The target is a bacterial protein containing a winged helix-turn-helix domain, and the sequence here may be just one domain of it: MRYSEFKNLIEEDLRANPAGKTWKELKASLSLPYSQPCAEWIAQLELDIGLERKEKKGNALIWKLSRA

The site is a lysine-rich loop plus parts of the nearby helices. The binder is an antibody Fv, starting from: VH: QVQLVQSGAEVKKPGASVKVSCKASGYTFDDDSINWMRQAPGQGLEWMGWIHLDEGLTKYADKFQGRVTFTLDTSISTAYMELSRLRSDDTAVYYCARFRDGEDEDKEYWGQGTLVTVSS VL: DVVMTQSPLSLPVTLGQPASISCRSSQSLVDSNGDTYLHWYLQKPGQSPQLLIYKLSNRYSGVPDRFSGSGSGTDFTLKISRVEAEDVGVYYCMQNVGNVSTFGQGTKLEIK

The two are predicted to dock like this:
Amino acid sequence: MRYSEFKNLIEEDLRANPAGKTWKELKASLSLPYSQPCAEWIAQLELDIGLERKEKKGNALIWKLSRA
Amino acid sequence: QVQLVQSGAEVKKPGASVKVSCKASGYTFDDDSINWMRQAPGQGLEWMGWIHLDEGLTKYADKFQGRVTFTLDTSISTAYMELSRLRSDDTAVYYCARFRDGEDEDKEYWGQGTLVTVSS
Amino acid sequence: DVVMTQSPLSLPVTLGQPASISCRSSQSLVDSNGDTYLHWYLQKPGQSPQLLIYKLSNRYSGVPDRFSGSGSGTDFTLKISRVEAEDVGVYYCMQNVGNVSTFGQGTKLEIK
């Protein structure tokens, strides 16, 4: 999967879920095969779509968009 | 077999610092958090905070803010808790734990505990 | 912070009889997906705490089915249908719905 396809899937799902999702929840809802995305893709999502991972539920970080 | 193995018991004087290690054996740090708790003799469990393994983001309970520091050495799969300016009421067993995160086959791990005794 | 309040704090029980432990939270423990981040632990004498029930009602691996959890967003109950000698210890509820986790005060279960 290319970064641009990944970005669009993540962005669309997080916009539909403004309270945010954990990585596991994103994997399940988007049927993603990755155990975890690489740090470069996470850093690029922070720049490109305003991804934030500052909050936690259970043991995992919540992926949210900083701008609705 | 996965386990969290903590460093041995410590005896400290008031005003000193203590650093407790928590080594993950057979478990690779990932998108997870290590939580720290303590338990004074005859008392209940008290949460001290967590460190998230992906970014090293930390949260400290308000009671410990300014006295406690969590760090990681991912090269040896080890988390550390350092508590400074120790008082006699810091005497407790200190635990590290990885809480279960809701996945069907996900597991919960607790260290064996580290007794820290603070006495003059 | 979310305050967790357990009752009773001391629970003497006759072997083979049911036991019930209550836990109340000062705020809802339900997330946006409807999951309740309330967990139950048993600490047997001289041991580290062990997980019994996670996310309200799910039994952790290896936990006997005589243990059950139930409740709403702020009021929770752990039940033991038939107390056995191995159930002696201190029971804790714990929440981790947000950035701060908190434990209840503990309930000491002992056989009378």

Numbering is sequential along each chain, not by an antibody scheme. Binder residues are labelled VH or VL, and unlabelled residues are the target's. At the start, both chains meet the loop from Arg53 to Leu61, with further contacts at helical Lys24 and Glu25.

All structures and effects on binding are a prediction model's presumably reasonable guesses, not measurements. Each trial is compared with the parent, meaning the best design so far.

## Trial 1: VH His52→Tyr

VH His52, in CDR-H2, rests against Leu61. With tyrosine there, the design ranks about the same, so the parent stays. The new ring covers the same leucine and VH Ser33 adds a hydrogen bond to Asn59; either aromatic seems adequate here.

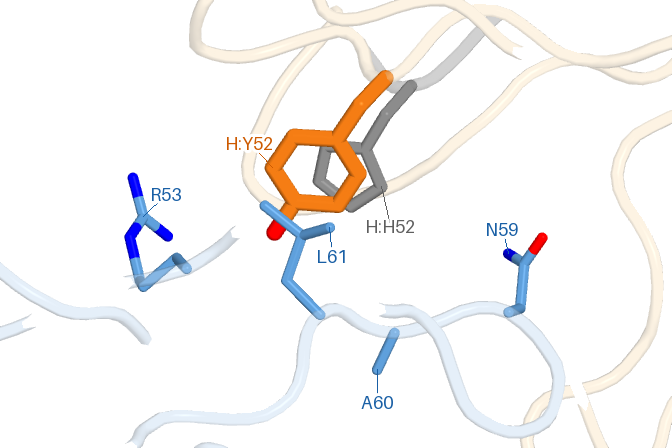
VH His52→Tyr, with the old side chain gray, the new one orange, and target Arg53, Asn59, Ala60 and Leu61 blue. Dashes in these pictures mark polar contacts in a single prediction; the text counts only contacts that most of the models share.

## Trial 2: VL Gly98→Asp

This CDR-L3 glycine only grazes Lys56. The calculation is indifferent to the substitution, which is not kept. VL Asn99 gains a backbone hydrogen bond with Lys56, but the aspartate merely brushes Lys56 and Lys57. Without a salt bridge, its charge apparently adds little.

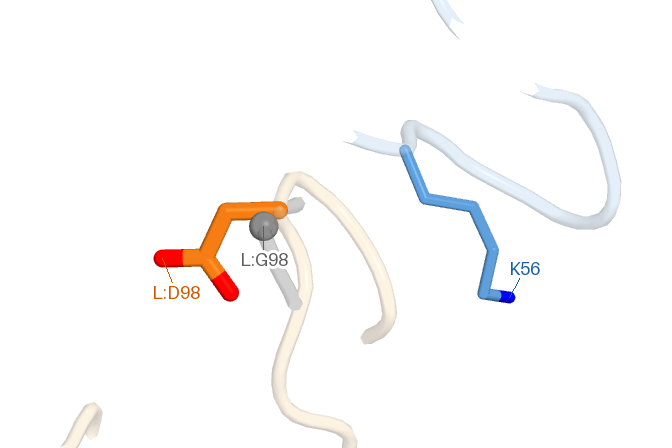
VL Gly98→Asp beside target Lys56.

## Trial 3: VH Leu57→Glu + VL Asn99→Tyr

VH Leu57 lies against Lys54, and VL Asn99 hydrogen-bonds to the Lys56 backbone. The pair ranks lower and is dropped. No reliable pose emerges, so loss of the asparagine's bond is only a possible cause.

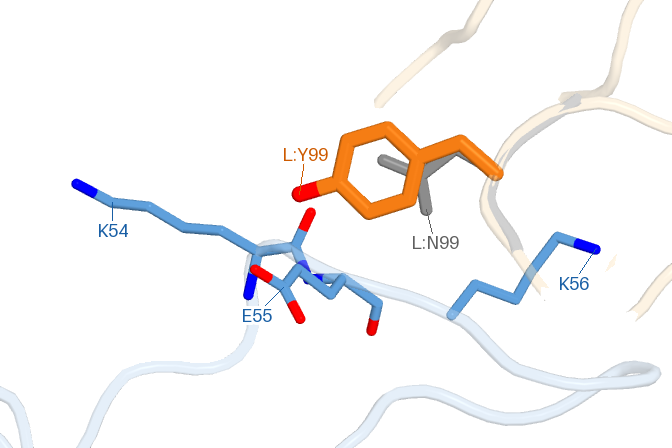
VL Asn99→Tyr overlaid on the parent's pose, near target Lys54, Glu55 and Lys56.

## Trial 4: VH Ser33→Arg + VL Tyr37→Arg + VL Asn99→Asp

VH Ser33 touches Lys56 and hydrogen-bonds to Asn59, VL Tyr37 covers Lys57 and Gly58, and VL Asn99 holds the Lys56 backbone. The calculation disfavors this set. The complex is too uncertain to read, though two arginines plausibly suit a lysine-rich loop poorly.

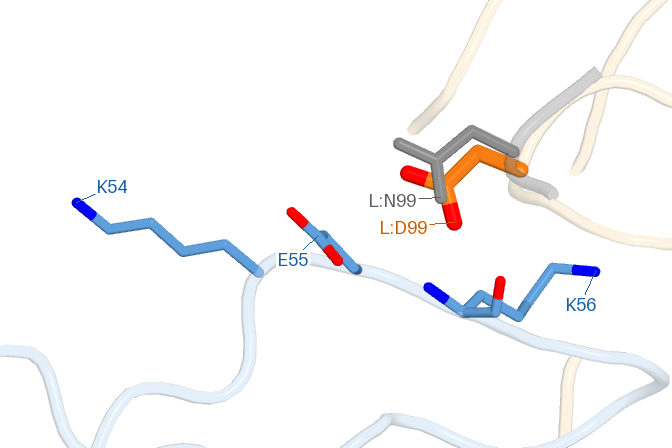
VL Asn99→Asp overlaid on the parent's pose, near target Lys54, Glu55 and Lys56.

## Trial 5: VH Glu55→Asp + VL Asn96→Ser

VH Glu55 forms a salt bridge with Arg53 while sitting near the like-charged Glu46. VL Asn96 meets Gly58 backbone to backbone. Shortening both underperforms in silico. Reduced reach may be responsible, but there is no dependable pose to check.

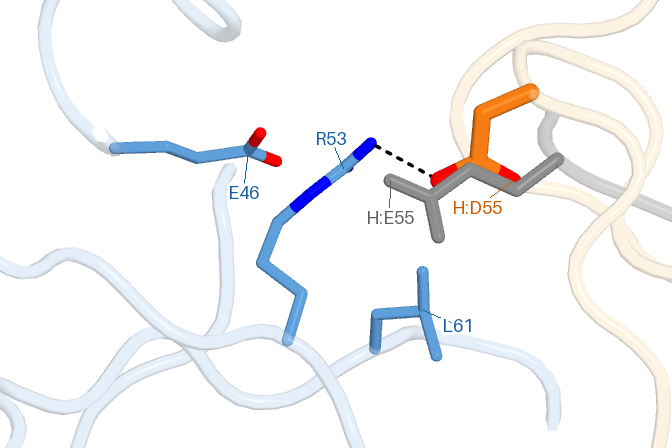
VH Glu55→Asp with target Glu46, Arg53 and Leu61.

## Trial 6: VL Val97→Leu

VL Val97 makes glancing contact with Lys56 and Lys57. The modelled interface improves, and this variant becomes the parent. Leucine itself only skims Lys57, so the contacts do not explain the gain.

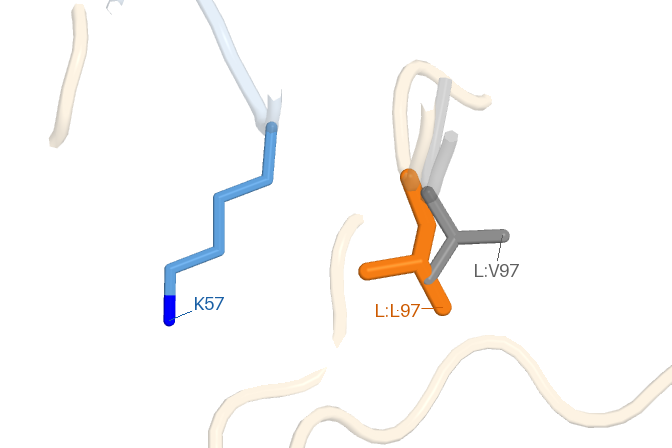
VL Val97→Leu beside target Lys57.

## Trial 7: VH Asp106→Gly

In CDR-H3, VH Asp106 pairs with Lys24. The ranking hardly moves, and the parent stands. The salt bridge disappears, as do hydrogen bonds from VH Ser33 and VH Phe99 to Asn59, which suggests these contacts are dispensable.

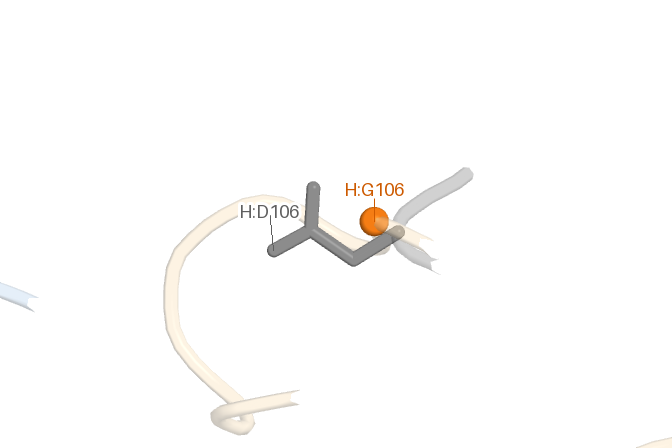
VH Asp106→Gly, with the parent overlaid on the new pose and no target residue close enough to draw.

## Trial 8: VH Asp31→Leu + VL Tyr37→Arg

VH Asp31 lightly contacts Trp23, Gln36, Arg53 and Ala60, while VL Tyr37 lies over Lys57 and Gly58. This variant ranks lower. It cannot be placed with confidence. Both trials containing VL Arg37 fare poorly, perhaps through repulsion from Lys57, but neither isolates it.

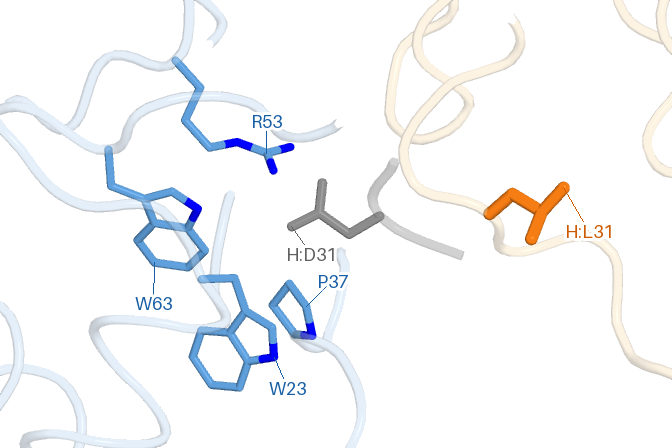
VH Asp31→Leu overlaid on the parent's pose, near target Trp23, Pro37, Arg53 and Trp63.

## Trial 9: VH Phe99→Trp

VH Phe99 hydrogen-bonds to Asn59 through its backbone. Tryptophan comes out level with the parent and is not adopted. It makes only marginal contact with Asn59, and VH Ser33 loses its bond to that residue's backbone. The larger ring seems to find nothing extra to grip.

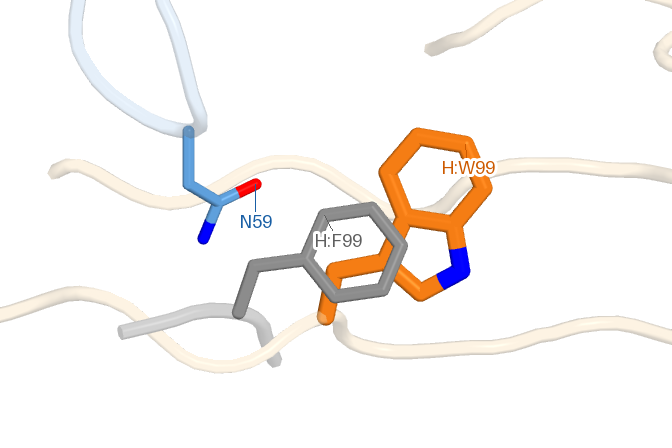
VH Phe99→Trp beside target Asn59.

## Trial 10: VH Trp50→Phe + VH Asp106→Ser + VL Asn99→Leu

VH Trp50 leans on Lys56, VH Asp106 pairs with Lys24, and VL Asn99 touches target Glu55 and bonds to the Lys56 backbone. The modelled interaction gets weaker, with no trustworthy pose. Since removing the VH Asp106 side chain is neutral in trial 7, suspicion falls on the other two substitutions.

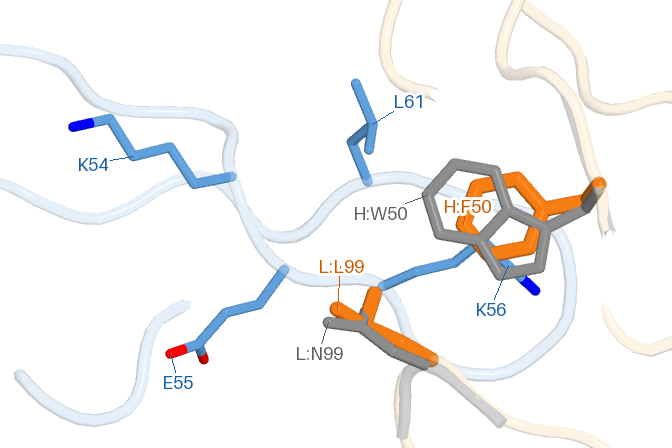
VL Asn99→Leu + VH Trp50→Phe overlaid on the parent's pose, near target Lys54, Glu55, Lys56 and Leu61.

## Trial 11: VH Glu55→Thr + VH Leu57→Gly

VH Glu55 bridges to Arg53 near Glu46, and VH Leu57 contacts Lys54. The calculation has no preference, so the parent remains. Threonine settles against Leu61, while glycine makes no lasting contact. Relief of the repulsion from Glu46 may offset the lost salt bridge.

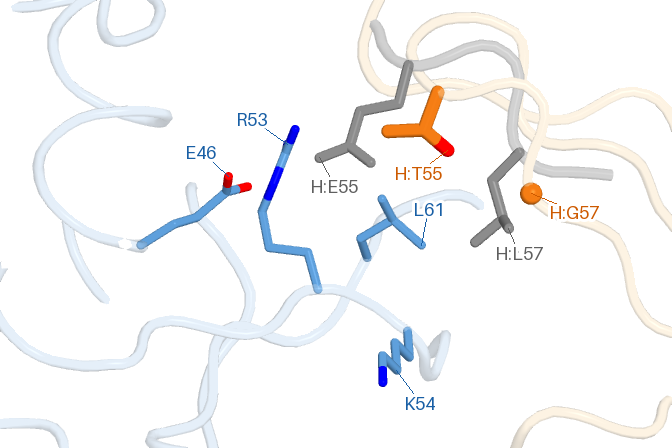
VH Glu55→Thr + VH Leu57→Gly with target Glu46, Arg53, Lys54 and Leu61.

## Trial 12: VH Trp50→Gln

The indole of VH Trp50, in CDR-H2, lies against Lys56. Glutamine is strongly favored by the calculation and is carried forward. It keeps that packing and adds a hydrogen bond to Lys56. The VL Gly98 backbone now bonds to Lys56 too, VH Lys59 reaches the Lys54 backbone, and VH Glu55 touches Leu61, although VH Asp54 loses its salt bridge with Arg53. The likely reason is that a slimmer, polar neighbor lets the charged tip of Lys56 settle among hydrogen-bond acceptors.

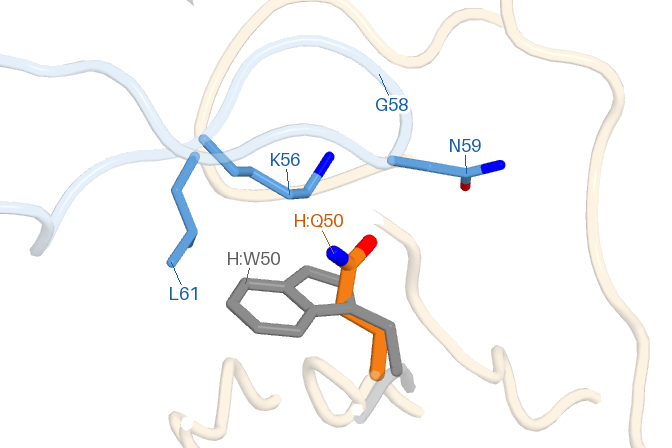
VH Trp50→Gln with target Lys56, Gly58, Asn59 and Leu61.

## Trial 13: VH Asp30→Ser + VH Glu55→Gln + VL Asp31→Tyr

VH Asp30 just reaches Gln36, while VH Glu55 and VL Asp31 form salt bridges with Arg53 and Lys57, respectively. The modelled interface deteriorates sharply. Serine engages Gln36, glutamine hydrogen-bonds to Arg53 and tyrosine lies along Lys57, but both original salt bridges go, as does the bond from VL Asn33 to Glu25. Trial 11 tolerates losing VH Glu55, making the Lys57 pairing the likelier cost.

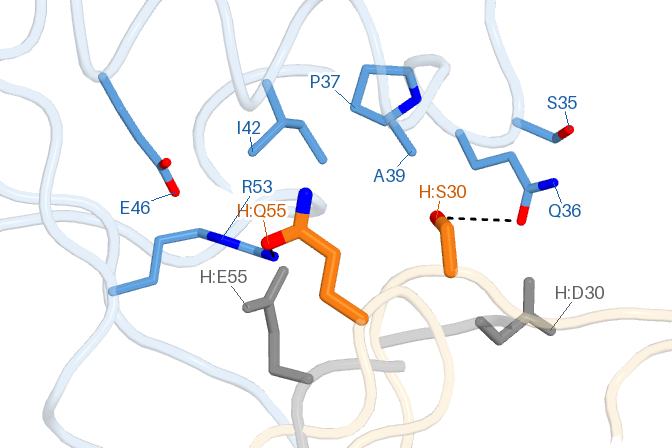
VH Glu55→Gln + VH Asp30→Ser with target residues including Gln36, Ile42, Glu46 and Arg53.

## Trial 14: VH Leu57→Glu + VH Arg98→Tyr + VL Asn99→Val

VH Leu57 touches Lys54, VH Arg98 grazes Asn59, and VL Asn99 bonds to the Lys56 backbone. The combination ranks far lower. Glutamate lies against Leu61, tyrosine has no stable target contact, and valine cannot supply the asparagine's hydrogen bond. CDR-H1 also loses bonds to Asn59 and Leu61, so the damage may be spread over several places.

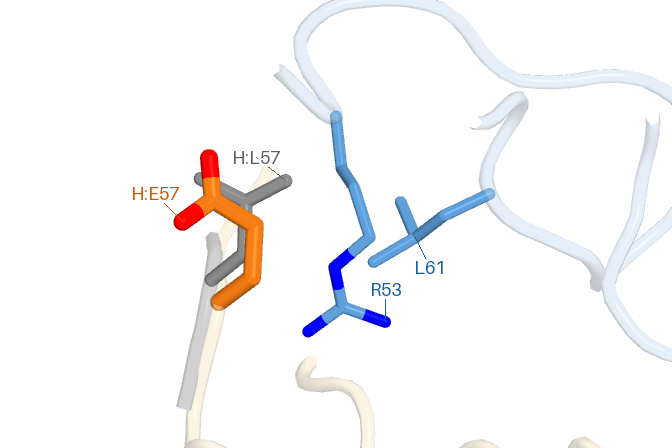
VH Leu57→Glu, with the parent overlaid on the new pose, near target Arg53 and Leu61.

## Trial 15: VH Asp101→Thr + VL Asn96→Ala + VL Gly98→Tyr

These residues hydrogen-bond to Asn59, Gly58 and Lys56, respectively. In silico, the variant underperforms by a wide margin. Its pose is unresolved; one possibility is that a bulky ring in place of glycine crowds Lys56.

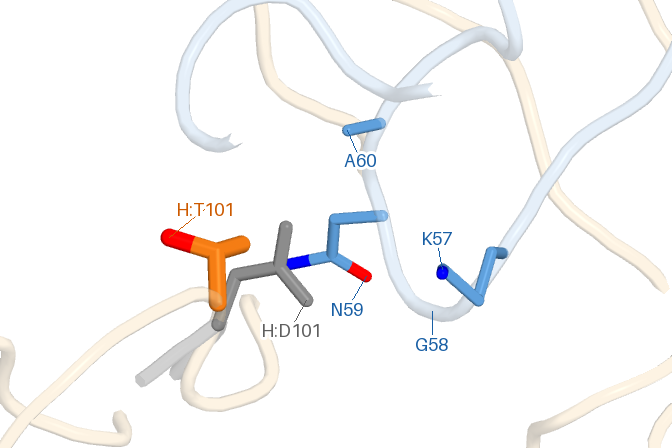
VH Asp101→Thr with target Lys57, Gly58, Asn59 and Ala60.

## Trial 16: VL Asn99→Glu

Here the asparagine that bonds to the Lys56 backbone changes alone. The modelled interaction gets much weaker, and no convincing pose results. Glutamate is longer and cannot donate a side-chain hydrogen bond, which may matter more than attraction to nearby lysines. That fits the lower ranks of the sets containing tyrosine, aspartate, leucine or valine here, all of which lack the amide.

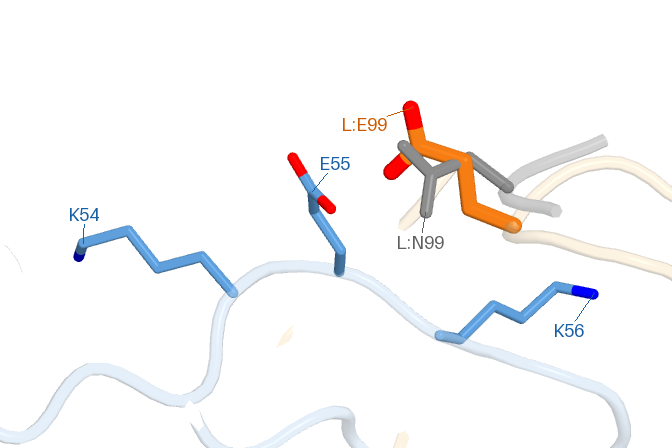
VL Asn99→Glu overlaid on the parent's pose, near target Lys54, Glu55 and Lys56.

## Trial 17: VH Asp30→Ile + VH His52→Tyr

VH Asp30 brushes Gln36, and VH His52 rests on Leu61. The pair outperforms the parent in silico and replaces it. Isoleucine nestles against Gln36, Pro37 and Ile42, with a backbone hydrogen bond to Gln36. Tyrosine keeps Leu61 and bonds to the Asn59 backbone. VH Asp31 and VH Asp54 gain salt bridges with Arg53, while VH Asp32 and VH Ser33 lose bonds to Asn59. Covering a nonpolar patch plausibly helps, but the neutral result for tyrosine alone comes from a different parent, so the credit stays shared.

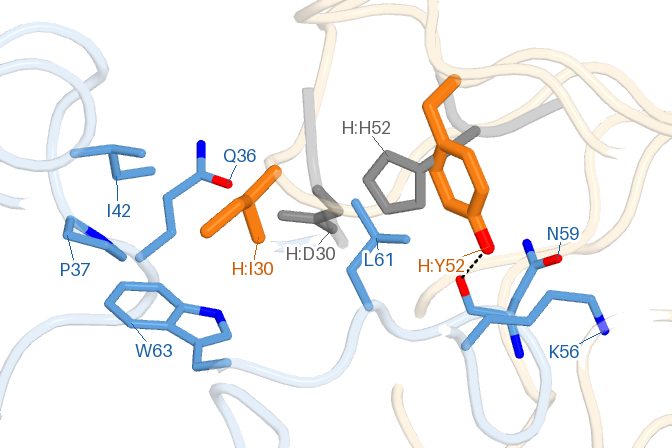
VH Asp30→Ile + VH His52→Tyr with target residues including Gln36, Pro37, Ile42, Asn59 and Leu61.

## Trial 18: VH Phe29→Tyr + VH Leu57→Val + VL Ser101→Asn

VH Phe29 contacts Gln36, VH Leu57 spans Lys54 and Leu61, and VL Ser101 hydrogen-bonds to Lys56. The set ranks higher and is kept. Tyrosine and asparagine preserve the old contacts, while valine retains only Leu61. The gain may be indirect, through CDR-H3: the VH Arg100 backbone bonds to Asn59, VH Asp101 touches Ala60, and VH Glu103 pairs with Lys27. No single substitution can be credited.

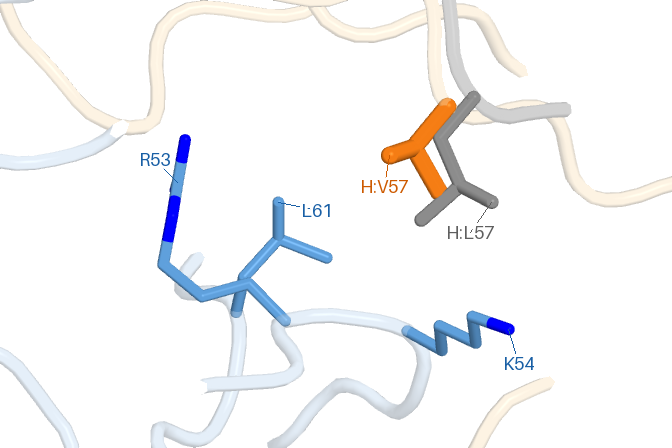
VH Leu57→Val with target Arg53, Lys54 and Leu61.

## What this target wants from a binder

The best design overall comes from trial 18, has a confidently predicted interface, and ranks far higher than the start: VH: QVQLVQSGAEVKKPGASVKVSCKASGYTYIDDSINWMRQAPGQGLEWMGQIYLDEGVTKYADKFQGRVTFTLDTSISTAYMELSRLRSDDTAVYYCARFRDGEDEDKEYWGQGTLVTVSS VL: DVVMTQSPLSLPVTLGQPASISCRSSQSLVDSNGDTYLHWYLQKPGQSPQLLIYKLSNRYSGVPDRFSGSGSGTDFTLKISRVEAEDVGVYYCMQNLGNVNTFGQGTKLEIK

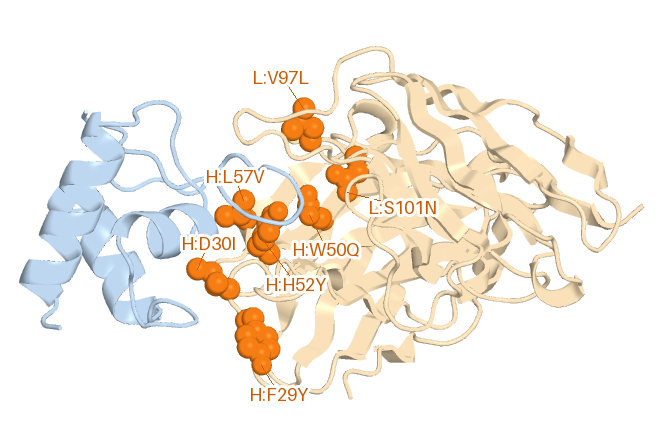
The whole final complex, with the target pale blue, the binder pale orange, and side chains that differ from the start as orange spheres.

It carries VH Phe29→Tyr + Asp30→Ile + Trp50→Gln + His52→Tyr + Leu57→Val, and VL Val97→Leu + Ser101→Asn.

Above all, the predictions favor compact polar groups around Lys56. The clearest evidence is for VH Gln50 and VL Asn99, with further hydrogen bonds from VL Asn101 and the VL Gly98 backbone. In the final model VH Gln50 touches Lys56 without its earlier hydrogen bond, so its size may matter as much as its polarity.

Along the rest of the loop, the favored design has VL Tyr37 and VL Asn96 at Gly58, and VH Tyr52 across Asn59 and Leu61. Aliphatic side chains cover nonpolar surfaces: VH Ile30 on Trp23, Pro37 and Ile42, VH Val57 on Leu61, and VL Leu97 along Lys57. Acids sit where they have a definite partner: VL Asp31 with Lys57, VH Asp54 and VH Glu55 with Arg53, VH Asp101 with Lys24, and VH Glu103 with Lys27.

The calculations argue against replacing VL Asn99 or putting a bulky ring at VH position 50, and they do not reward adding acids merely because the site is basic. Arginine facing the loop, and loss of VL Asp31 or VL Asn96, also look unfavorable, though that evidence comes only from combined substitutions.